# Tuning a minibinder against an archaeal PUA domain-containing protein

The target is a PUA domain-containing protein from Archaea.

Target sequence: MDEELRRIRAIAEYQFGNGAGLALFPDDARIVHSRNTGRIRHIYLGSTLLATFRPNDGVFTLTIAAAKRLIADISDLAYTVTVREEVAEFISKGKNVFAKHVLSAGEKIRPGDEVIILTKAEVIGVGKALLLSEEMKAFKIGVAVKTRRGAETDA

Starting minibinder: MRERRRIFRSLARRIRRQAERTMRRAAKLLKSKDPEYRELGRIVVELAGRSYREDMGRLVLFVLAL

The two are predicted to dock like this:
């Protein structure tokens, strides 16, 4: 196994939990390096972008395709925010998640974490959590997740 | 060794930033006129401390296993 592939899988396991390395980055994943720094920057499966490495953060951001891979393979993925059905269309189009729309959120989520936004276990977006799970459940106003990609806008 | 050190530094900085963001929000909650939000602020302070310790511990174990 390629040493770089082992490393990105290890970071994915750290970031998202057991099983995330292989689920996110299969053997035929293609690693693209930054032209300026030579560091790992993007990971593709064929022509489909899966993840971008954020060197200042030391972790990945996800595409919808990658989020679907994680949800399909990991039954108890901790980095999810489940929202009310009535907001699914808005979030799929890239709108932010408000705290009042959150039905549940993984307890390991920290502000700044990449999270997968779900309704009825279907991936509708990915983005950056702004609140802890306890804050999302308690707040009646404010943004809980800054959506980076909606399922309809990533296609 | 150089790559392991780089990974540790980046992730440690991330954990510190997460704790700082959480504490800033907690400070605002503690000043709320709503007693429920003040109590949430106290809970968030405790969660920030516990989360920081847990996350740093997990980071050390991760880096040692690389």
């Amino acid at each position: 196994m390629d040493e770089e592939l082992r490393r990105i899988r290890a970071i994915a396991e750290y970031q998202f939990g057991n099983g995330a390395g292989l689920a996110l980055f299969p053997d035929d994943a293609r690693i693209v390096h930054s032209r300026n720094t030579g560091r790992i920057r993007h990971i593709y499966l064929g022509s489909t972008l899966l993840a971008t490495f954020r060197p200042n953060d030391g972790v990945f951001t996800l595409t919808i395709a990658a989020a679907k891979r994680l949800i399909a393979d990991i039954s108890d993925l901790a980095y999810t925010v489940t929202v009310r059905e009535e907001v699914a269309e808005f979030i799929s189009k890239g709108k932010n998640v408000f705290a009042k729309h959150v039905l549940s959120a993984g307890e390991k989520i920290r502000p700044g974490d990449e999270v997968i936004i779900l309704t009825k276990a279907e991936v509708i977006g990915v983005g950056k959590a702004l609140l802890l799970s306890e804050e999302m459940k308690a707040f009646k106003i404010g943004v809980a997740v800054k959506t980076r990609r909606g399922a309809e806008t990533d296609a | 060794m150089r790559e392991r050190r780089r990974i540790f530094r980046s992730l440690a900085r991330r954990i510190r930033r997460q704790a700082e963001r959480t504490m800033r929000r907690a400070a605002k909650l503690l000043k709320s006129k709503d007693p429920e939000y003040r109590e949430l602020g106290r809970i968030v302070v405790e969660l920030a401390g516990r989360s920081y310790r847990e996350d740093m511990g997990r980071l050390v174990l991760f880096v040692l296993a690389l």

Every structure and binding effect described here is a computational prediction, and none has been measured in a lab.

## Around the target's Tyr14

Consider R58W+F62I, in the binder's second helix. Does it raise, lower, or preserve binding? It lowers predicted binding, so the starting design remains the reference, the best design so far. Binder Arg58 lies against target Tyr14 and hydrogen bonds to its backbone. Tryptophan rests on Glu13 and Tyr14 but loses that bond, while Ile62 touches the same target residues as the larger Phe62: Ala10, Ile11 and Tyr14. Either mutation could be responsible.

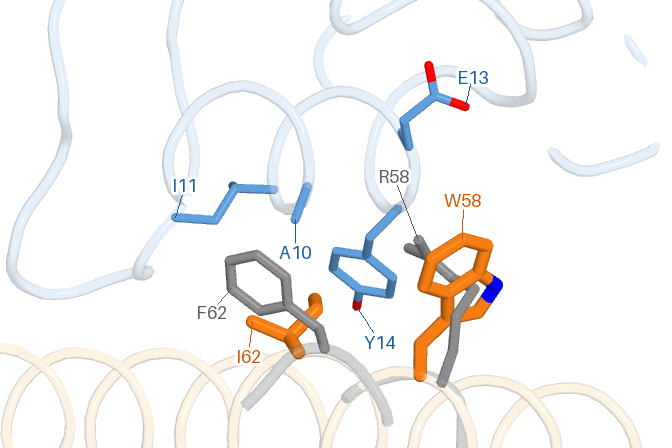
R58W+F62I near target Ala10, Ile11, Glu13 and Tyr14, with the old binder laid onto the new pose, old side chains in gray, new ones in orange and target residues in blue. Dashes in these pictures mark polar contacts in a single prediction; the description keeps to bonds found in a majority of the models.

Would I15E, in the first helix, strengthen the binder's grip? No, the modelled grip is much weaker. Binder Ile15 only grazes target Tyr14, whereas glutamate hydrogen bonds to it and forms a salt bridge with target Arg110. However, binder Leu47 and Ser51 lose their packing against the target. The new bonds may not repay the cost of pulling a charge out of water and disturbing the fit.

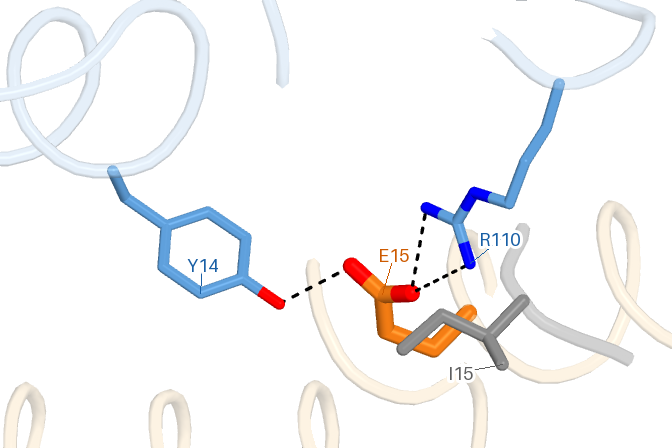
I15E beside target Tyr14 and Arg110.

## Along the first helix

What happens if we go with R14K? Predicted binding gets weaker. Binder Arg14 rests on target Val59, hydrogen bonds to the Gly112 backbone and forms a salt bridge with Asp113. Lysine lies against Asp57 and Val59 but makes neither polar link. Positive charge alone apparently cannot reproduce the bonding of arginine's broad guanidinium group.

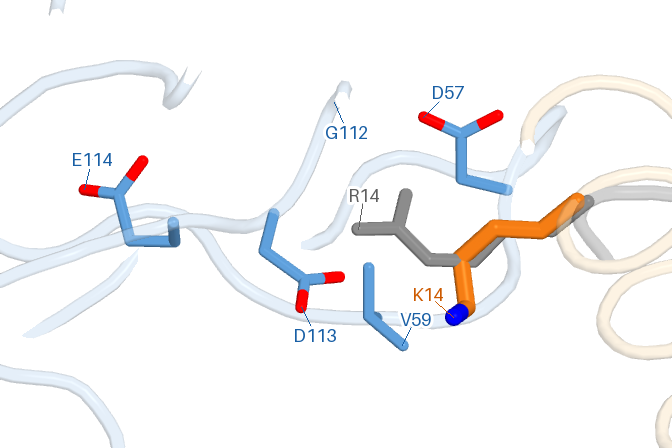
R14K among target Asp57, Val59, Gly112, Asp113 and Glu114.

Take E3Q+L59I, one mutation in each helix. Does binding rise, fall or hold? It falls sharply in the prediction. Binder Glu3 trades its salt bridge with target Arg7 for a neutral hydrogen bond. At binder position 59, isoleucine presses on target Tyr14, which leucine only brushes. These modest changes do not explain so large a drop, and the pair cannot tell us which mutation matters.

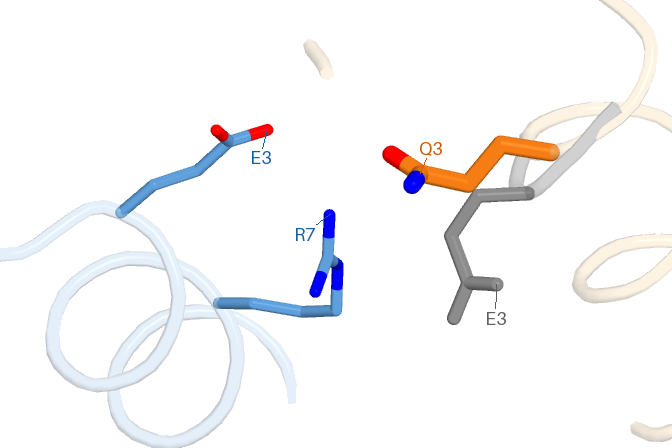
E3Q on the binder, with the target's own Glu3 and Arg7.

Would E3M tighten the grip? No, computed binding stays roughly where it was. Methionine still lies against target Arg7 but cannot form a salt bridge. That bridge therefore looks dispensable, which shifts suspicion toward L59I in the previous mutant without proving the case.

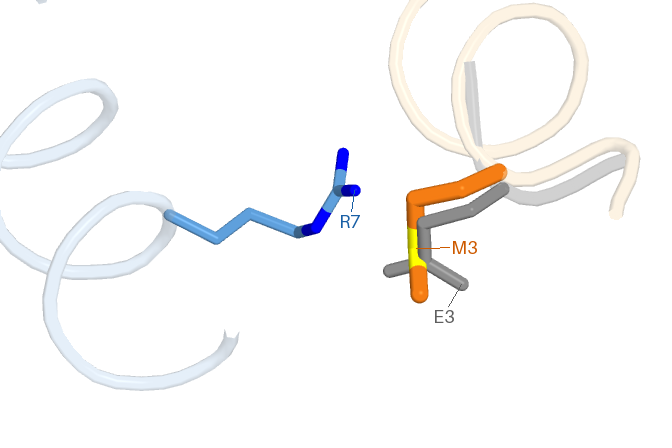
E3M next to target Arg7.

What does Q18G do to binding? Very little, according to the prediction. Binder Gln18 leans on target Arg110 and hydrogen bonds to Asp113 and the Pro111 backbone, while glycine makes only a glancing contact with Pro111. Perhaps those bonds are worth little more than the ones the same groups could make with water.

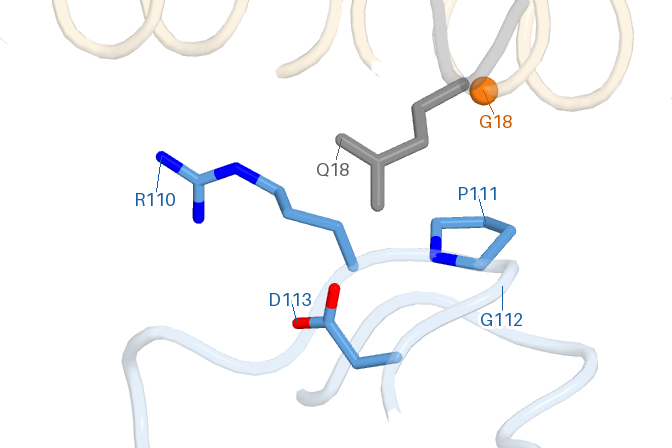
Q18G by target Arg110, Pro111, Gly112 and Asp113.

Consider E3D. Does it raise, lower, or preserve binding? It preserves predicted binding. The shorter aspartate keeps the salt bridge with target Arg7 but gives up glutamate's packing there. With methionine also tolerated, binder position 3 seems to demand neither a particular length nor a charge.

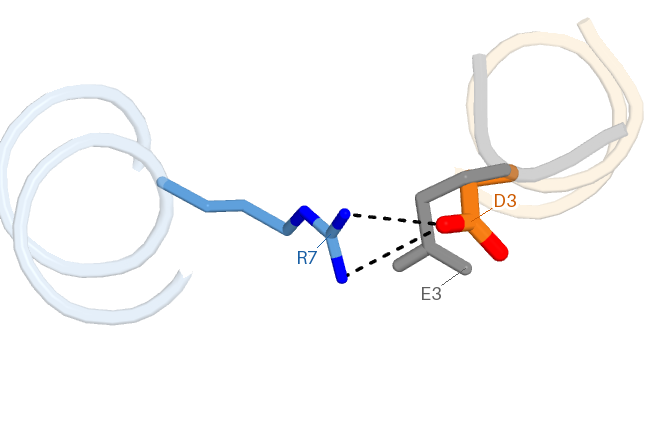
E3D facing target Arg7.

Would R14N strengthen the binder's hold? No, the modelled hold is about the same. Asparagine sits against target Asp57 and gives up arginine's contacts with Val59, Gly112 and Asp113. The contacts do not explain why it fares better than lysine, so any simple account of binder position 14 needs caution.

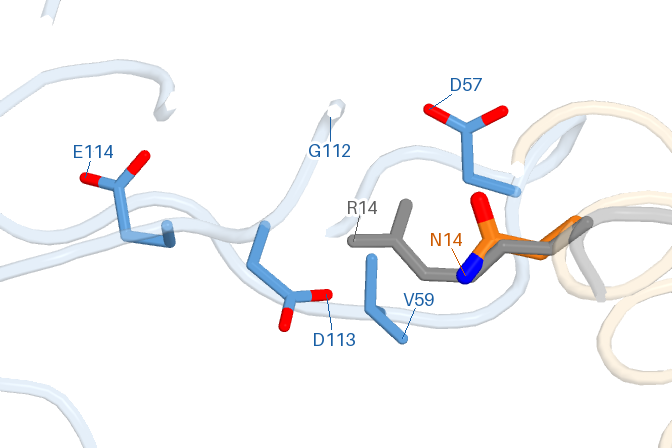
R14N with target Asp57, Val59, Gly112, Asp113 and Glu114.

What happens with L11A? Binding is predicted to weaken. Binder Leu11 nestles against target Tyr14 and Gly58, while alanine scarcely reaches Tyr14 and Asp57. Binder Arg14 also rearranges, leaving Asp113 to hydrogen bond with target Tyr14 and the Asp57 backbone. Leucine probably fills a space that a methyl group leaves open.

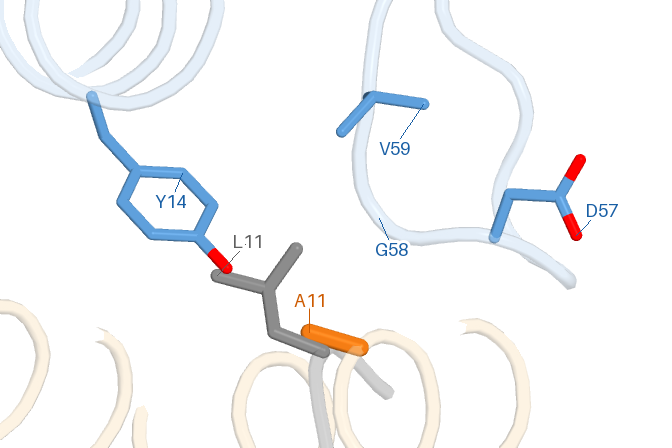
L11A near target Tyr14, Asp57, Gly58 and Val59.

Now take R21S. Does binding go up, go down or stay put? It goes up in the prediction, and this mutant becomes the reference. Binder Arg21 lies on target Pro111, which serine touches only lightly. No new contact accounts for the gain. One possibility is that a long, charged side chain with no acidic partner on the target costs more than it contributes.

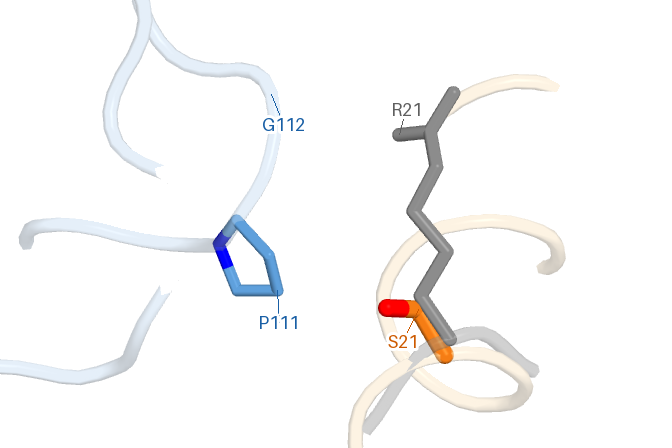
R21S beside target Pro111 and Gly112.

## Beside the target's Leu132 and Glu135

Would R25F+L47F improve the grip? No, the predicted result is far worse, and the mutant has no reliable bound pose. In the reference, binder Arg25 hydrogen bonds to the target's Leu130 backbone and pairs with Glu135, while binder Leu47 rests on Leu132 and Glu134. Phenylalanine cannot make arginine's polar bonds, and the rings may crowd the site, but neither mutation can be blamed individually.

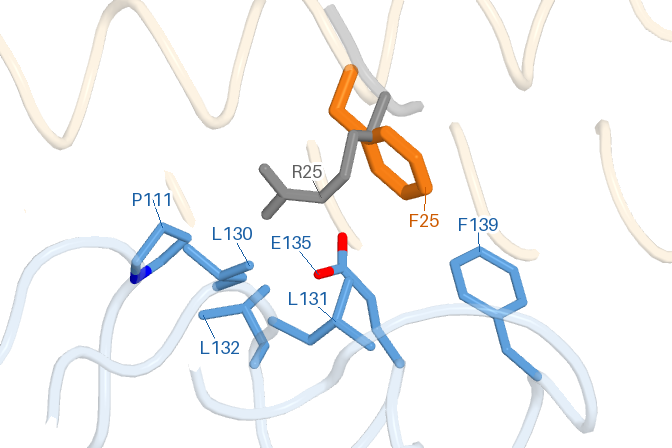
R25F with target Pro111, Leu130, Leu131, Leu132, Glu135 and Phe139.

What happens if we go with T22V? Predicted binding is roughly unchanged. Valine swaps threonine's hydroxyl for a methyl, keeping the contact with target Leu132 and adding one with Pro111. Elsewhere, binder Glu54 loses its salt bridge with target Arg110 while binder Ser51 gains a hydrogen bond to it. Either small, branched side chain seems to fit, and Thr22 stays.

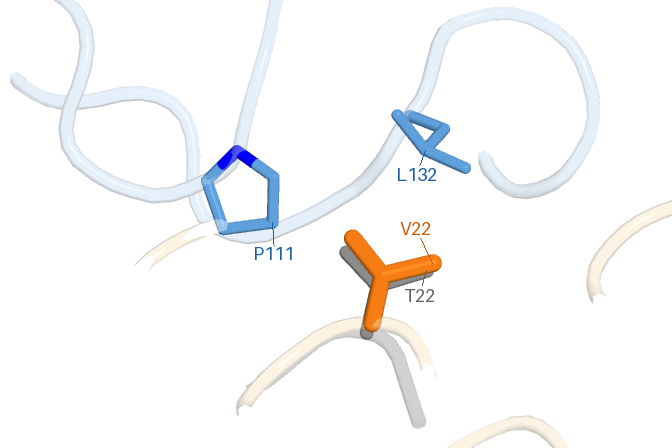
T22V against target Pro111 and Leu132.

## Across both helices

Consider R14N again, now with Ser21 in place. Does it raise, lower, or preserve binding? This time it lowers predicted binding. In this reference, binder Arg14 forms a salt bridge with target Asp57 as well as Asp113, and asparagine again merely rests on Asp57. There may simply be more to lose now, a reminder that a neutral mutation need not stay neutral in another background.

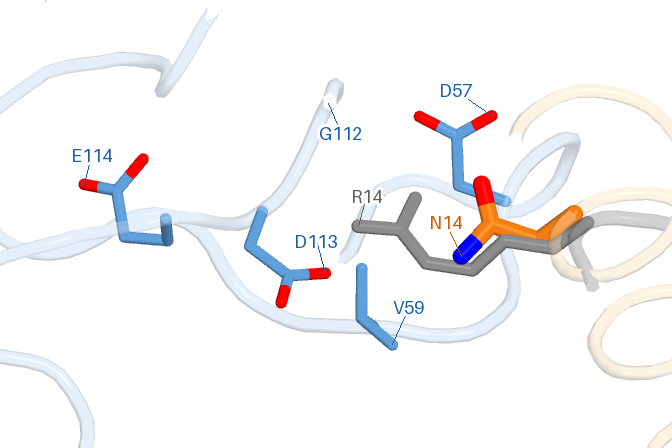
R14N amid target Asp57, Val59, Gly112, Asp113 and Glu114.

Would L59Q strengthen binding? No, computed binding is far weaker. Binder Leu59 sits against target Tyr14 in this reference, and glutamine does too, so the contacts alone give no explanation. A polar amide may suit this spot poorly. Since the mutant containing L59I also fared badly, leucine's shape could matter as well as its hydrophobicity.

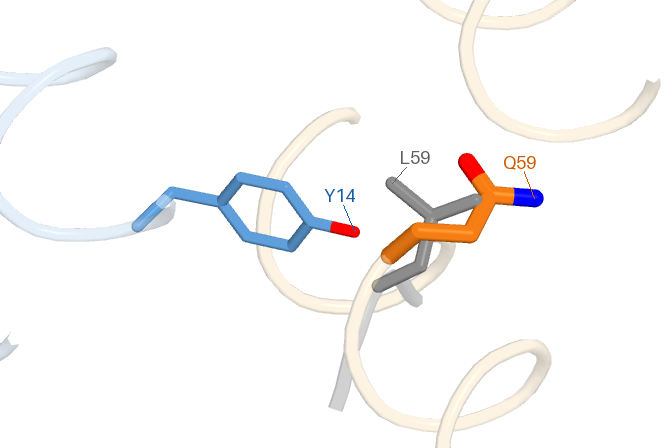
L59Q next to target Tyr14.

What does L40Y, in the second helix, do to binding? Predicted binding improves, and the mutation joins R21S in the reference. Binder Leu40 touches target Ala138 and Phe139, whereas tyrosine spans Phe139 and Ile141. Binder Tyr37 and Val44 also settle onto Ile141 and Phe139, respectively. Broader coverage of this hydrophobic patch plausibly outweighs what is lost, including binder Arg14's bonds to Asp57 and Gly112 and binder Leu29's contact with Phe139.

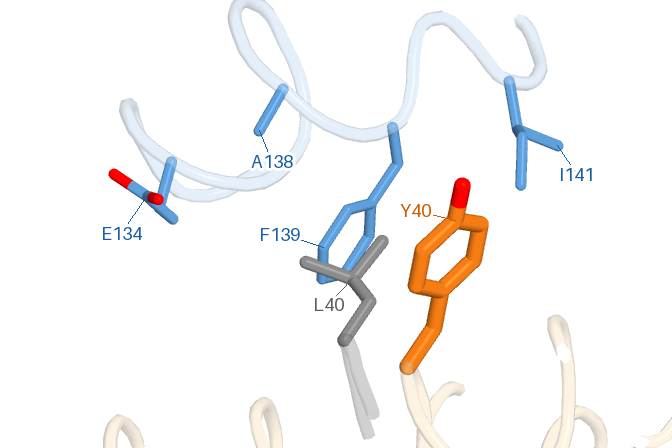
L40Y by target Glu134, Ala138, Phe139 and Ile141.

Take R58N. Does binding rise, fall or hold? It holds in the prediction. Asparagine only skims target Tyr14 and loses arginine's hydrogen bond to its backbone, while binder Leu59 moves into closer contact with Tyr14. That bond seems optional here, so its loss is a doubtful explanation for the R58W+F62I result. Tryptophan's bulk or the removal of Phe62 remain candidates.

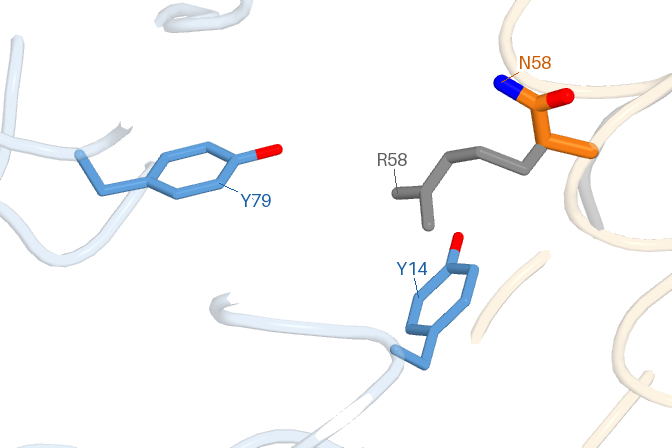
R58N near target Tyr14 and Tyr79.

Would L11M+R13K give a firmer grip? No, the modelled grip weakens. Methionine touches target Tyr14 and Gly58 just as binder Leu11 does. Binder Arg13 hydrogen bonds to the target's Asn56 backbone, but lysine finds no lasting partner. The lost bond, methionine's greater flexibility, or both could contribute.

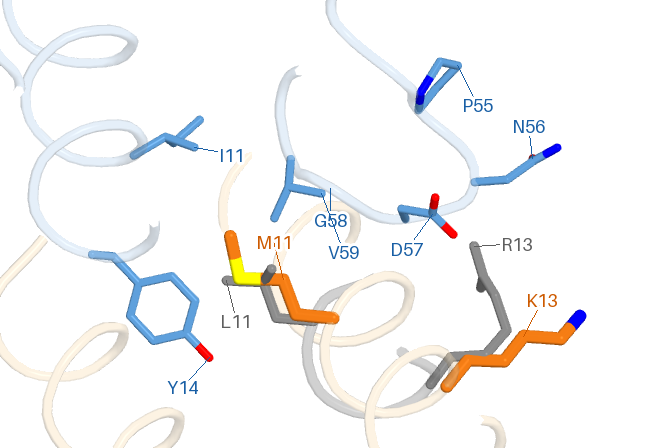
L11M+R13K with target Ile11, Tyr14, Pro55, Asn56, Asp57, Gly58 and Val59.

What happens if we go with S10I+V44L? Binding is predicted to improve, and both mutations enter the reference. Binder Ser10 only brushes the target's Pro55 to Gly58 stretch, while isoleucine rests against Asp57. Binder Leu44 keeps valine's partners, Glu135 and Phe139, with a longer side chain. Binder Arg14 regains its Gly112 hydrogen bond, though binder Arg17 loses a salt bridge with Asp57. Snugger packing is a plausible cause, but the credit belongs to the pair.

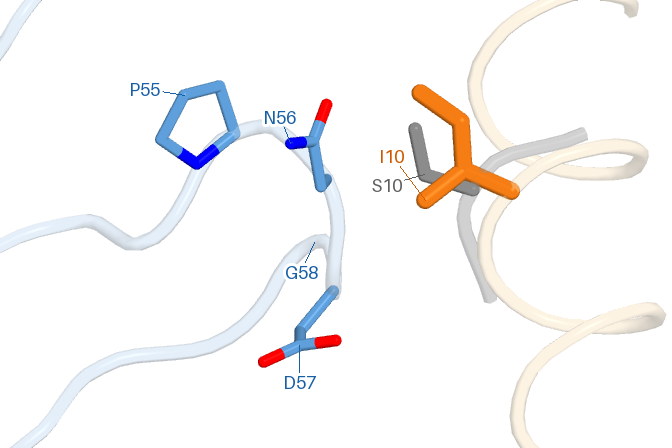
S10I beside target Pro55, Asn56, Asp57 and Gly58.

Consider L44Q. Does it raise, lower, or preserve binding? It lowers predicted binding substantially. Glutamine hydrogen bonds to target Glu135 and touches Leu132, but leaves Phe139. The whole pose shifts, and binder Ile10 and Leu11 lose their contacts with target Asp57 and Gly58. A hydrophobic residue at position 44 probably helps seat the entire binder.

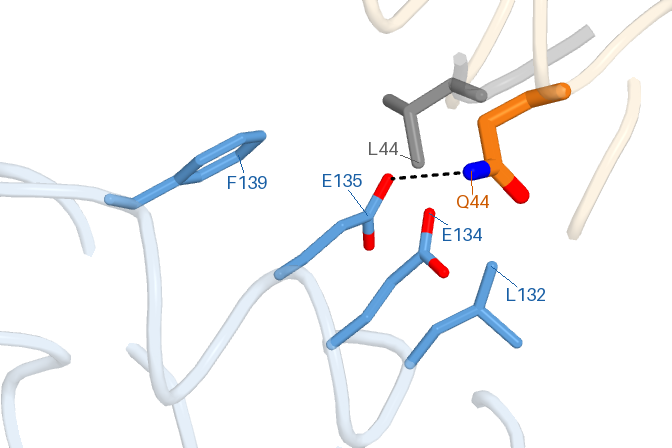
L44Q among target Leu132, Glu134, Glu135 and Phe139.

## The assembled interface

The best design carries S10I+R21S+L40Y+V44L. Its predicted binding is far better than the starting design's, and its modelled interface is confident.

Final minibinder: MRERRRIFRILARRIRRQAESTMRRAAKLLKSKDPEYREYGRILVELAGRSYREDMGRLVLFVLAL

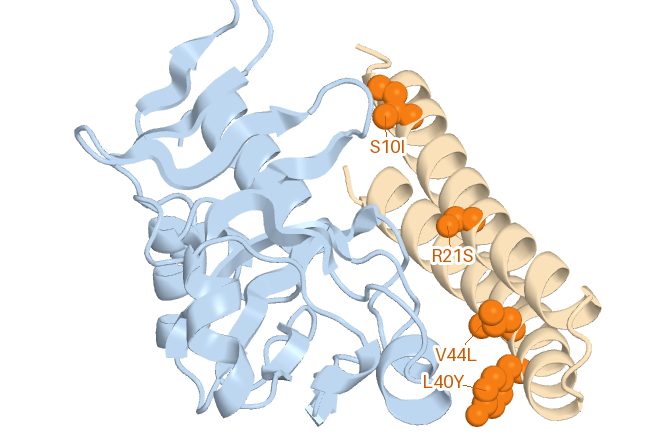
The final complex, with the target in pale blue, the binder in pale orange and the side chains that differ from the start as orange spheres.

What does this target want from a binder? The predictions favor hydrophobic coverage of two areas. Around target Tyr14, keep leucine at binder positions 11 and 59, along with Phe62, although that residue is only tested in a pair. Around target Phe139 and Ile141, they favor an aromatic tyrosine at binder position 40 and an aliphatic residue at 44, with Leu44 and Ile10 supported jointly.

Between these areas, the predictions favor binder Arg14 facing target Asp113 and a small serine at position 21 over Pro111. Binder Arg13, Arg25 and Leu47 are worth retaining on the evidence of paired mutations. Binder Glu54 and Asp55 complement target Arg110, though neither is tested directly. Positions 3, 18, 22 and 58 each tolerate at least one substitution.

The predictions argue against glutamate at binder position 15, glutamine at 44 or 59, alanine at 11, lysine at 14, and phenylalanines at 25 and 47 together. On this surface, an added hydrogen bond or salt bridge is not expected to pay off when it displaces hydrophobic packing.